Binding a DUF3768 domain with a nanobody

An exposed strand edge flanked by hydrophobic side chains poses a double problem: a binder must satisfy backbone hydrogen-bonding groups while fitting the greasy surface beside them. Such a site was the subject here, on a DUF3768 domain-containing protein from uncultured Tateyamaria sp. All structures were modelled, and every verdict on binding came from a calculated score for the interface, with nothing measured.

Target: MPDKATQIIQDANDRFRRGEPGILGQIVLTLGIAGTLEETGGAPLDVIAIVQAFDTFTEDDGPYGTHEFGSFQFAGEACFWKIDLYDNRLECGSPEATDLSKTTRVLTIMLASEY

Starting nanobody: QVQLQESGGGLVQAGGSLRLSCAASGGTSSIVSMAWFRQAPGKAREFAAGIDLLYGTTDYEDSVKGRFTISRDNAKNTMYLQMNSLKPEDTAVYYCAASRAYLINNFGNENAYDYWGKGTQVTVSS

Predicted complex (target, then binder):
């Protein structure tokens, strides 16, 4: 069974990815995603909504059980999303990943070809 | 080369109003979030108000809620801060900031902003 720290991080990652209030972070769409949206006439929310609804975790997506990575299809393209946990200055990794007050999440959405 | 230019600062009596403007120029199509920060003399720069340019979602520092209103005119690439019921503690240099990141619950994080204006002085006298 995953340890308590893993469960805390997983819960926070899921809440942030789903857009729940109270978790510091940002969403970054790569140039490849931006290009796909332009080509298809889509909006950023089209791809963000798919990531928000993601629930198909496999061991290929993240062996540590923190729900920090996933793969999906968008507009005929293979895509990935990932969450990185930073300190609140966005300069280094979080000093304490289980402490929401010291952690700022960056969710990056990208084409699989950009990974 | 995104450039941000603030205007509208000045001297005003307590209880008065000012409207700040931030005009963006250059490669502005990549800007997704914008904000106003302020720095009073001898204090750290602090978040005042932010807006995302996709939904128009806004966020405010508690000390300015109900008195300040952030808005944007997308056709003019200009963001505004309407400041009403001004108090002496609102005296500060006000900075416009812009980000290519879509900010969620993170408008107050200075390191999330890619572009900054040089600031405009607001002075509120009693």
């Amino acid at each position: 069974m995953p340890d308590k720290a893993t469960q805390i991080i997983q819960d926070a990652n899921d809440r942030f990815r789903r857009g729940e209030p109270g978790i510091l972070g940002q969403i970054v769409l790569t140039l490849g995603i931006a290009g796909t949206l332009e080509e298809t006439g889509g909006a950023p929310l089209d791809v963000i909504a798919i990531v928000q609804a993601f629930d198909t975790f496999t061991e290929d997506d993240g062996p540590y059980g923190t729900h920090e990575f996933g793969s999906f299809q968008f507009a005929g393209e293979a895509c990935f999303w990932k969450i990185d946990l930073y300190d609140n200055r966005l300069e280094c990794g979080s000093p304490e990943a289980t402490d929401l007050s010291k952690t700022t999440r960056v969710l990056t959405i990208m084409l699989a070809s950009e990974y | 080369q995104v450039q941000l230019q603030e205007s509208g600062g000045g001297l005003v009596q307590a209880g008065g109003s000012l409207r700040l403007s931030c005009a963006a120029s250059g490669g502005t199509s990549s800007i997704v979030s914008m904000a106003w920060f302020r720095q009073a003399p001898g204090k750290a720069r602090e978040f005042a108000a932010g807006i995302d340019l996709l939904y128009g979602t806004t966020d405010y520092e508690d000390s300015v809620k109900g008195r300040f209103t952030i808005s944007r005119d997308n056709a003019k690439n200009t963001m505004y801060l309407q400041m009403n019921s001004l108090k002496p503690e609102d005296t500060a240099v006000y900075y416009c900031a812009a980000s290519r990141a879509y900010l969620i619950n993170n408008f107050g994080n200075e390191n999330a902003y890619d572009y900054w204006g040089k600031g405009t002085q607001v002075t509120v006298s009693s």

Residues were numbered sequentially along each chain, without an antibody numbering scheme. The nanobody's CDR3 lay along the target's Gln26 and Ile27 and reached the loop bearing Asn88 and Arg89, while CDR2 met the helical Pro44 and Leu45. Each candidate was compared with the template, the best design up to that point.

Candidate 1. L103P, in CDR3, left predicted binding essentially unchanged. Leu103 had rested against the target's Gln26, whereas proline only grazed Gly25 and Gln26, and the binder's Asn106 lost its hydrogen bond to Gln26. These contacts seemed to have some slack, but the template stayed as it was.

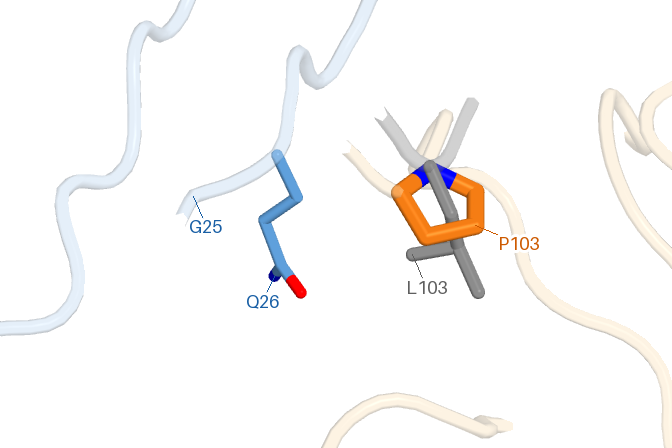
L103P beside target Gly25 and Gln26, with the old side chain in gray, the new one in orange and target residues in blue. Only one of the repeated predictions is pictured each time, with dashes for its possible hydrogen bonds; the text counts only contacts that most of the models share.

Candidate 2. L103E was predicted to diminish binding. The leucine that had lain against target Gln26 became a carboxylate, and no reliable bound arrangement emerged. The cost of stripping water from a charge may have been responsible.

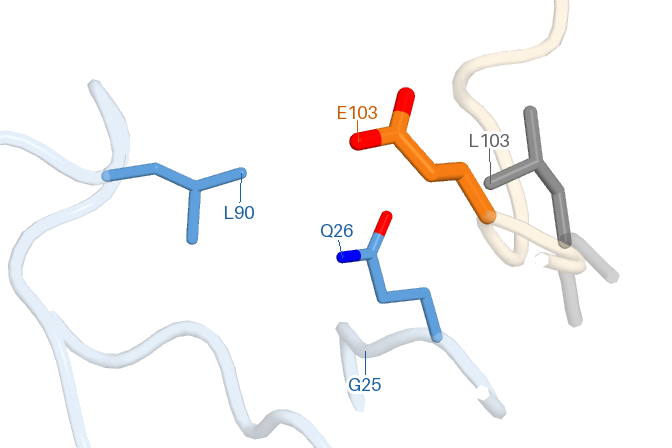
L103E with target Gly25, Gln26 and Leu90.

Candidate 3. Y55R in CDR2, together with N106G in CDR3, gave a predicted loss. Tyr55 had covered the target's Leu45, and Asn106 had hydrogen-bonded to its Gln26. The mutant could not be placed with confidence, so either a charge beside leucine or a more flexible loop lacking the amide could have been at fault.

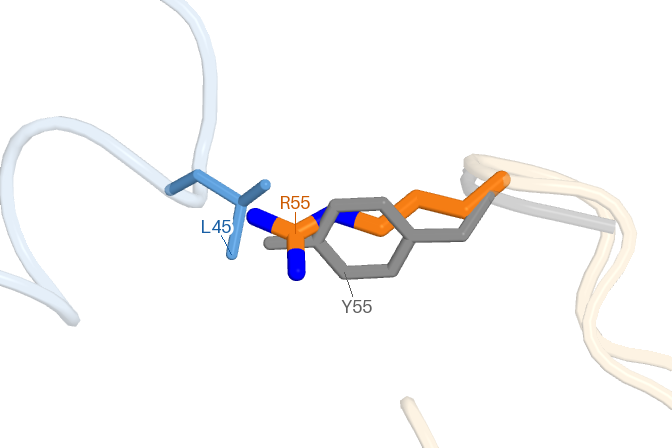
Y55R near target Leu45, with the variant laid onto the earlier design's pose.

Candidate 4. L103M was level with the template by the score and was not adopted. Methionine merely brushed the target's Gly25 and Gln26, suggesting again that leucine's closer contact with Gln26 contributed little.

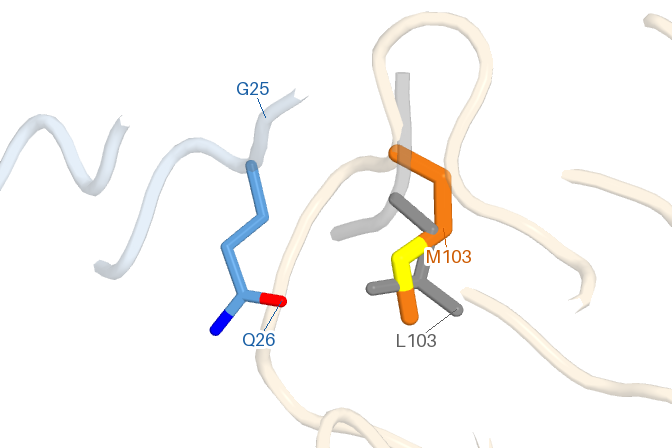
L103M with target Gly25 and Gln26.

Candidate 5. N109G, in CDR3, was inferior by the score. Asn109 had hydrogen-bonded to the backbone of target Asn88, which a residue without a side chain cannot do in the same way. The modelled complex became uncertain, perhaps through loss of that anchor or through glycine's added flexibility.

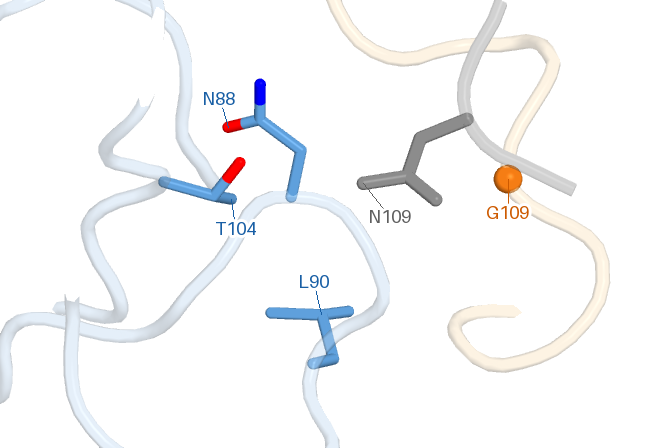
N109G with target Asn88, Leu90 and Thr104.

Candidate 6. L54V in CDR2 and Y102V in CDR3 were jointly predicted to boost binding. Leu54 had touched the target's Pro44, and Val54 met both Pro44 and Leu45. Val102 gave up tyrosine's packing against target Ile27 and Ile48 but kept the backbone-to-backbone hydrogen bond with Ile27, while the binder's Ile104 gained contact with Gly25. Smaller hydrophobic side chains may have let the loops settle more closely, though neither mutation could be credited alone. This became the template.

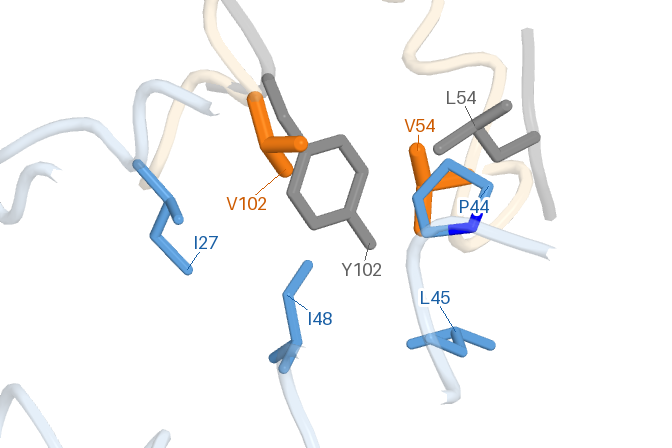
Y102V and L54V with target Ile27, Pro44, Leu45 and Ile48.

Candidate 7. I104L and N111D, both in CDR3, brought a predicted loss. Ile104 had nestled against the target's Phe16 and Gly25 and shared a backbone hydrogen bond with Gly25; leucine retained only the Phe16 contact. Asn111 had lain against target Arg89 and hydrogen-bonded to its backbone and to Glu91, whereas aspartate scarcely reached Arg89. Aspartate lacks the amide's hydrogen-bond donor and might have been repelled by Glu91, but either mutation could explain the result.

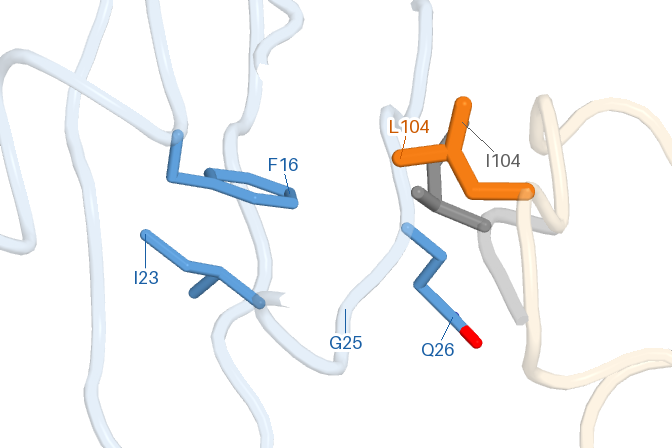
I104L with target Phe16, Ile23, Gly25 and Gln26.

Candidate 8. L103I was far inferior by the score. Leucine's contact with target Gln26 gave way to a complex that could not be reliably modelled. Since proline and methionine had been tolerated in the earlier template, the trouble may have been isoleucine's branch next to the backbone, although the contacts did not establish this.

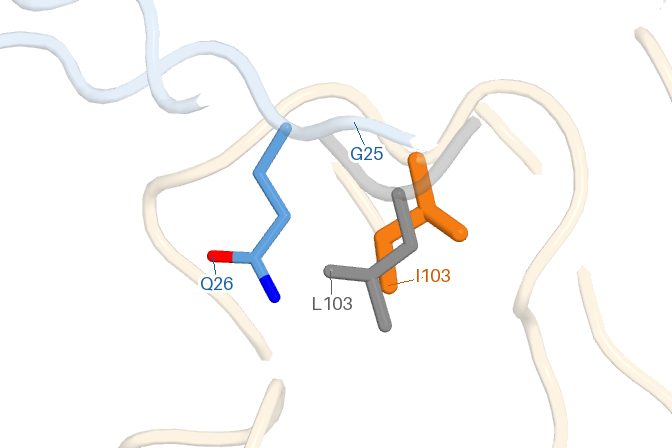
L103I with target Gly25 and Gln26.

Candidate 9. V102Q was predicted to diminish binding sharply. Val102 had paired its backbone with the target's Ile27, and with glutamine no dependable pose was found. Both valine and tyrosine had supported that pairing, so a flexible polar amide probably suited these hydrophobic surroundings poorly.

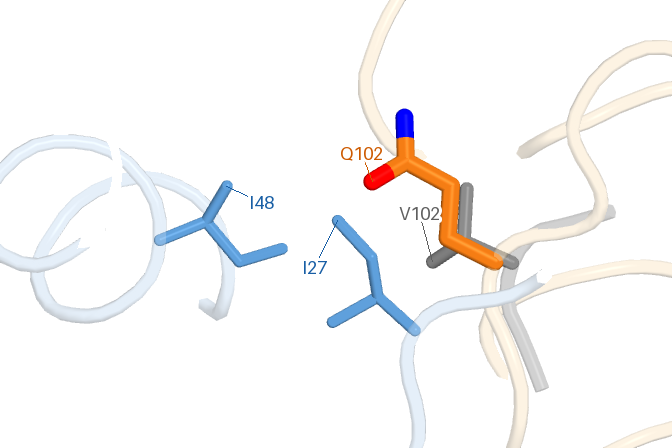
V102Q with target Ile27 and Ile48.

Candidate 10. V102T with N106S produced a large predicted loss. In the template, Val102 paired with target Ile27, while Asn106 touched Leu24 and hydrogen-bonded to Gln26; the mutant's placement was uncertain. Threonine resembles valine in shape but swaps a methyl for a hydroxyl, consistent with polarity being unwelcome at 102. The shorter serine at 106 could also have contributed.

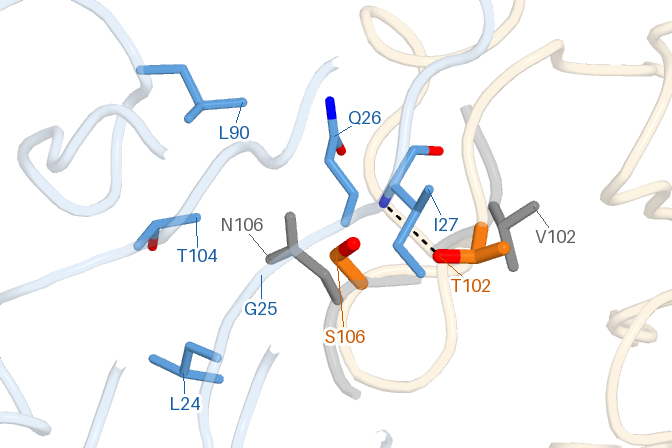
V102T and N106S with target Leu24, Gly25, Gln26, Ile27, Leu90 and Thr104.

Candidate 11. A101L, in CDR3, scored as far inferior. Alanine's methyl group had sat against the target's Gln26, and the leucine version yielded no trustworthy complex. There was probably too little room for a larger side chain so near the strand.

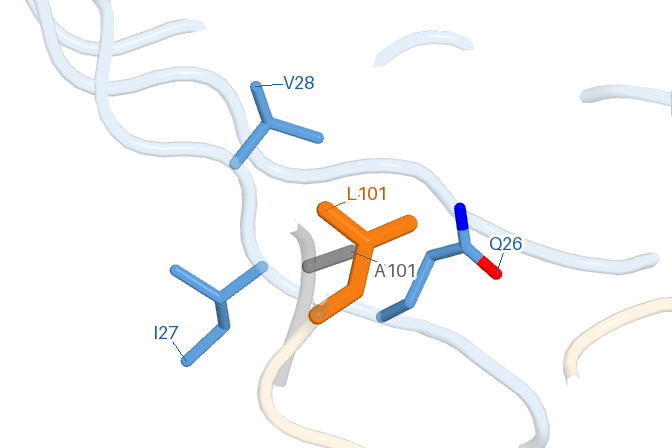
A101L with target Gln26, Ile27 and Val28.

Candidate 12. N105A and N106K, neighbors in CDR3, were predicted to diminish binding greatly. Asn105 had only skimmed the target loop from Pro21 to Leu24, while Asn106 had contacted Leu24 and hydrogen-bonded to Gln26. No convincing pose remained. A long, charged lysine may have fitted badly there, but its effect could not be separated from alanine's.

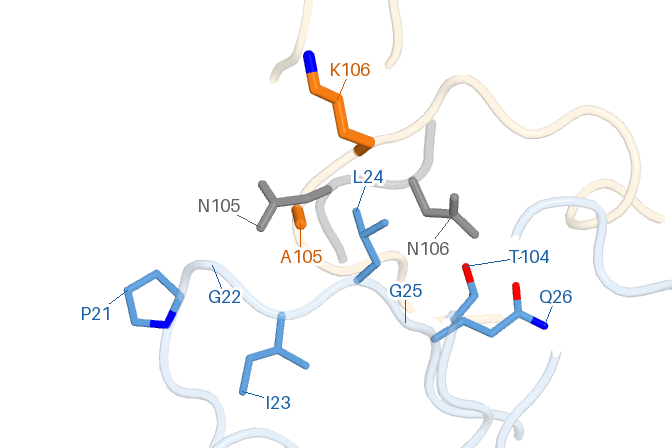
N105A and N106K with the target stretch from Pro21 to Gln26, and Thr104.

Candidate 13. With A101I came a large predicted loss. As with leucine, replacing the small methyl group against target Gln26 left the pose unresolved. The same result from two differently branched residues pointed to bulk as the likely problem.

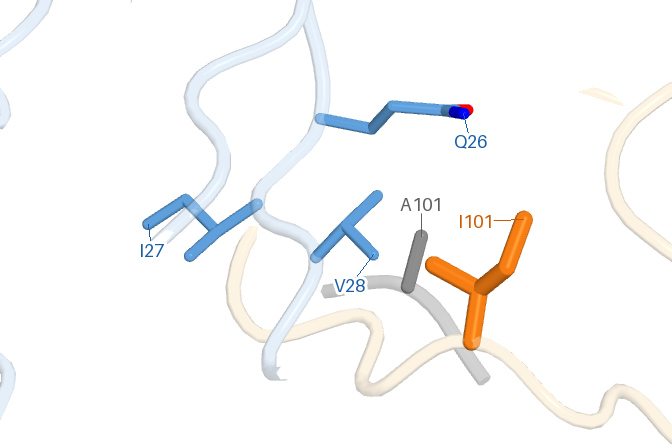
A101I with target Gln26, Ile27 and Val28.

Candidate 14. Y55F, in CDR2, was superior by the score and became the template. Both rings lay against the target's Leu45, so the contacts alone did not explain the gain. Removing the hydroxyl may have spared a polar group an unfavorable place beside a hydrophobic helix surface.

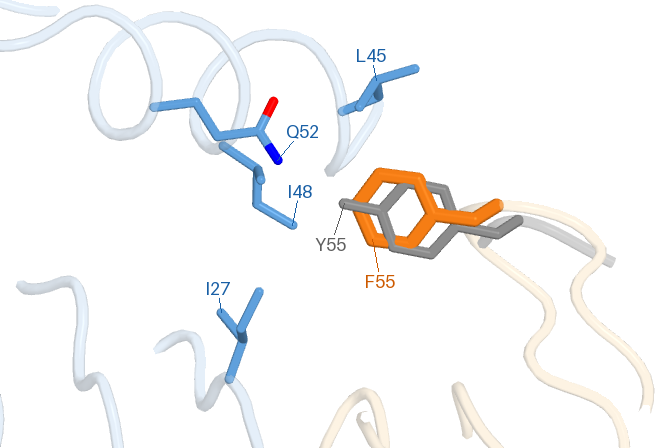
Y55F with target Ile27, Leu45, Ile48 and Gln52.

Candidate 15. V32Y, in CDR1, gave a large predicted gain. Val32 had made no consistent contact, whereas tyrosine reached the target's Leu29 and Pro44. The binder's Asn105 also acquired a hydrogen bond to the backbone of target Ile23. The ring probably covered hydrophobic surface that valine was too short to reach, bridging strand and helix. This mutation was carried into the template.

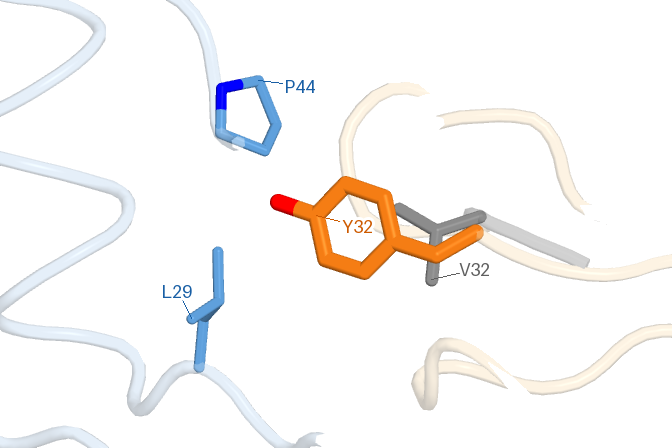
V32Y with target Leu29 and Pro44.

Candidate 16. A101S and N105L together were predicted to diminish binding. Ser101 kept alanine's contact with target Gln26 and added a hydrogen bond to it, as did Asn106. Leu105 touched the target's Gly22 and Leu24 but lost asparagine's bond to the Ile23 backbone. The binder's Ile104 and Asn111 also stopped packing against Ile27 and Arg89, respectively. The new hydrogen bonds apparently did not repay these losses, though the two mutations were not tested separately.

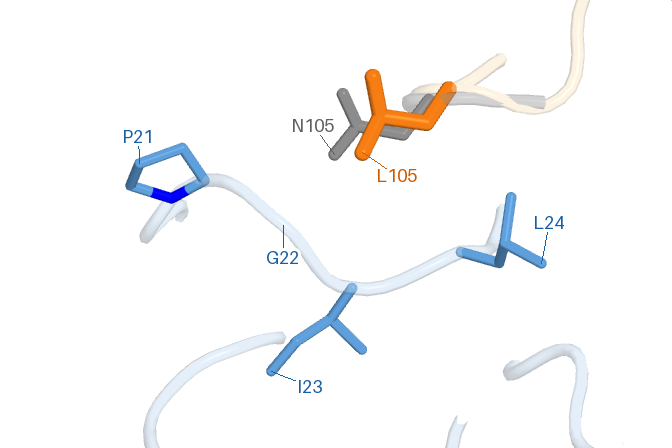
N105L with target Pro21, Gly22, Ile23 and Leu24.

The best design overall was candidate 15, carrying V32Y, L54V, Y55F and Y102V. It was far superior to the start by the score, and its interface was predicted with confidence.

Final nanobody: QVQLQESGGGLVQAGGSLRLSCAASGGTSSIYSMAWFRQAPGKAREFAAGIDLVFGTTDYEDSVKGRFTISRDNAKNTMYLQMNSLKPEDTAVYYCAASRAVLINNFGNENAYDYWGKGTQVTVSS

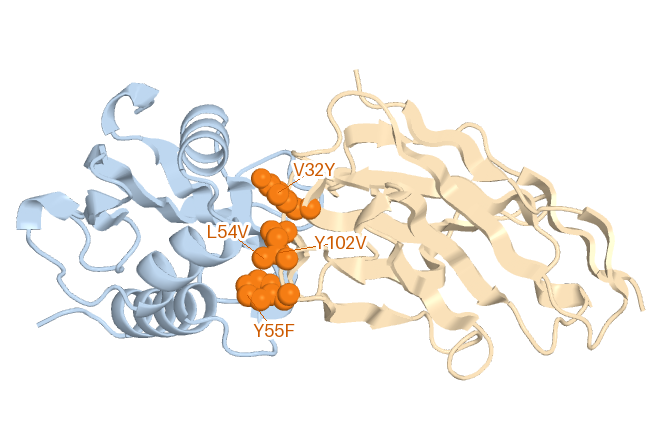
The whole final complex, with the target in pale blue, the binder in pale orange and side chains that differ from the start as orange spheres.

For this target, the predictions favored a CDR3 paired with the strand edge, through backbone hydrogen bonds from Val102 to target Ile27 and from Ile104 to target Gly25, with Ile104 also packed against Phe16. They favored a small alanine at binder position 101 and a compact hydrophobic residue at 102, while 103 accepted leucine or, in the starting design, methionine or proline. Around the target's Leu29, Pro44 and Leu45, the preferred cover was tyrosine at 32, valine at 54 and phenylalanine at 55. Asparagines at 105, 109 and 111 bonded to the backbones of target Ile23, Asn88 and Arg89, with the evidence for keeping one clearest at 109. The predictions disfavored bulk at 101, glutamine at 102, glutamate or isoleucine at 103 and glycine at 109. Replacing Asn106 also accompanied predicted losses, though always alongside a second mutation.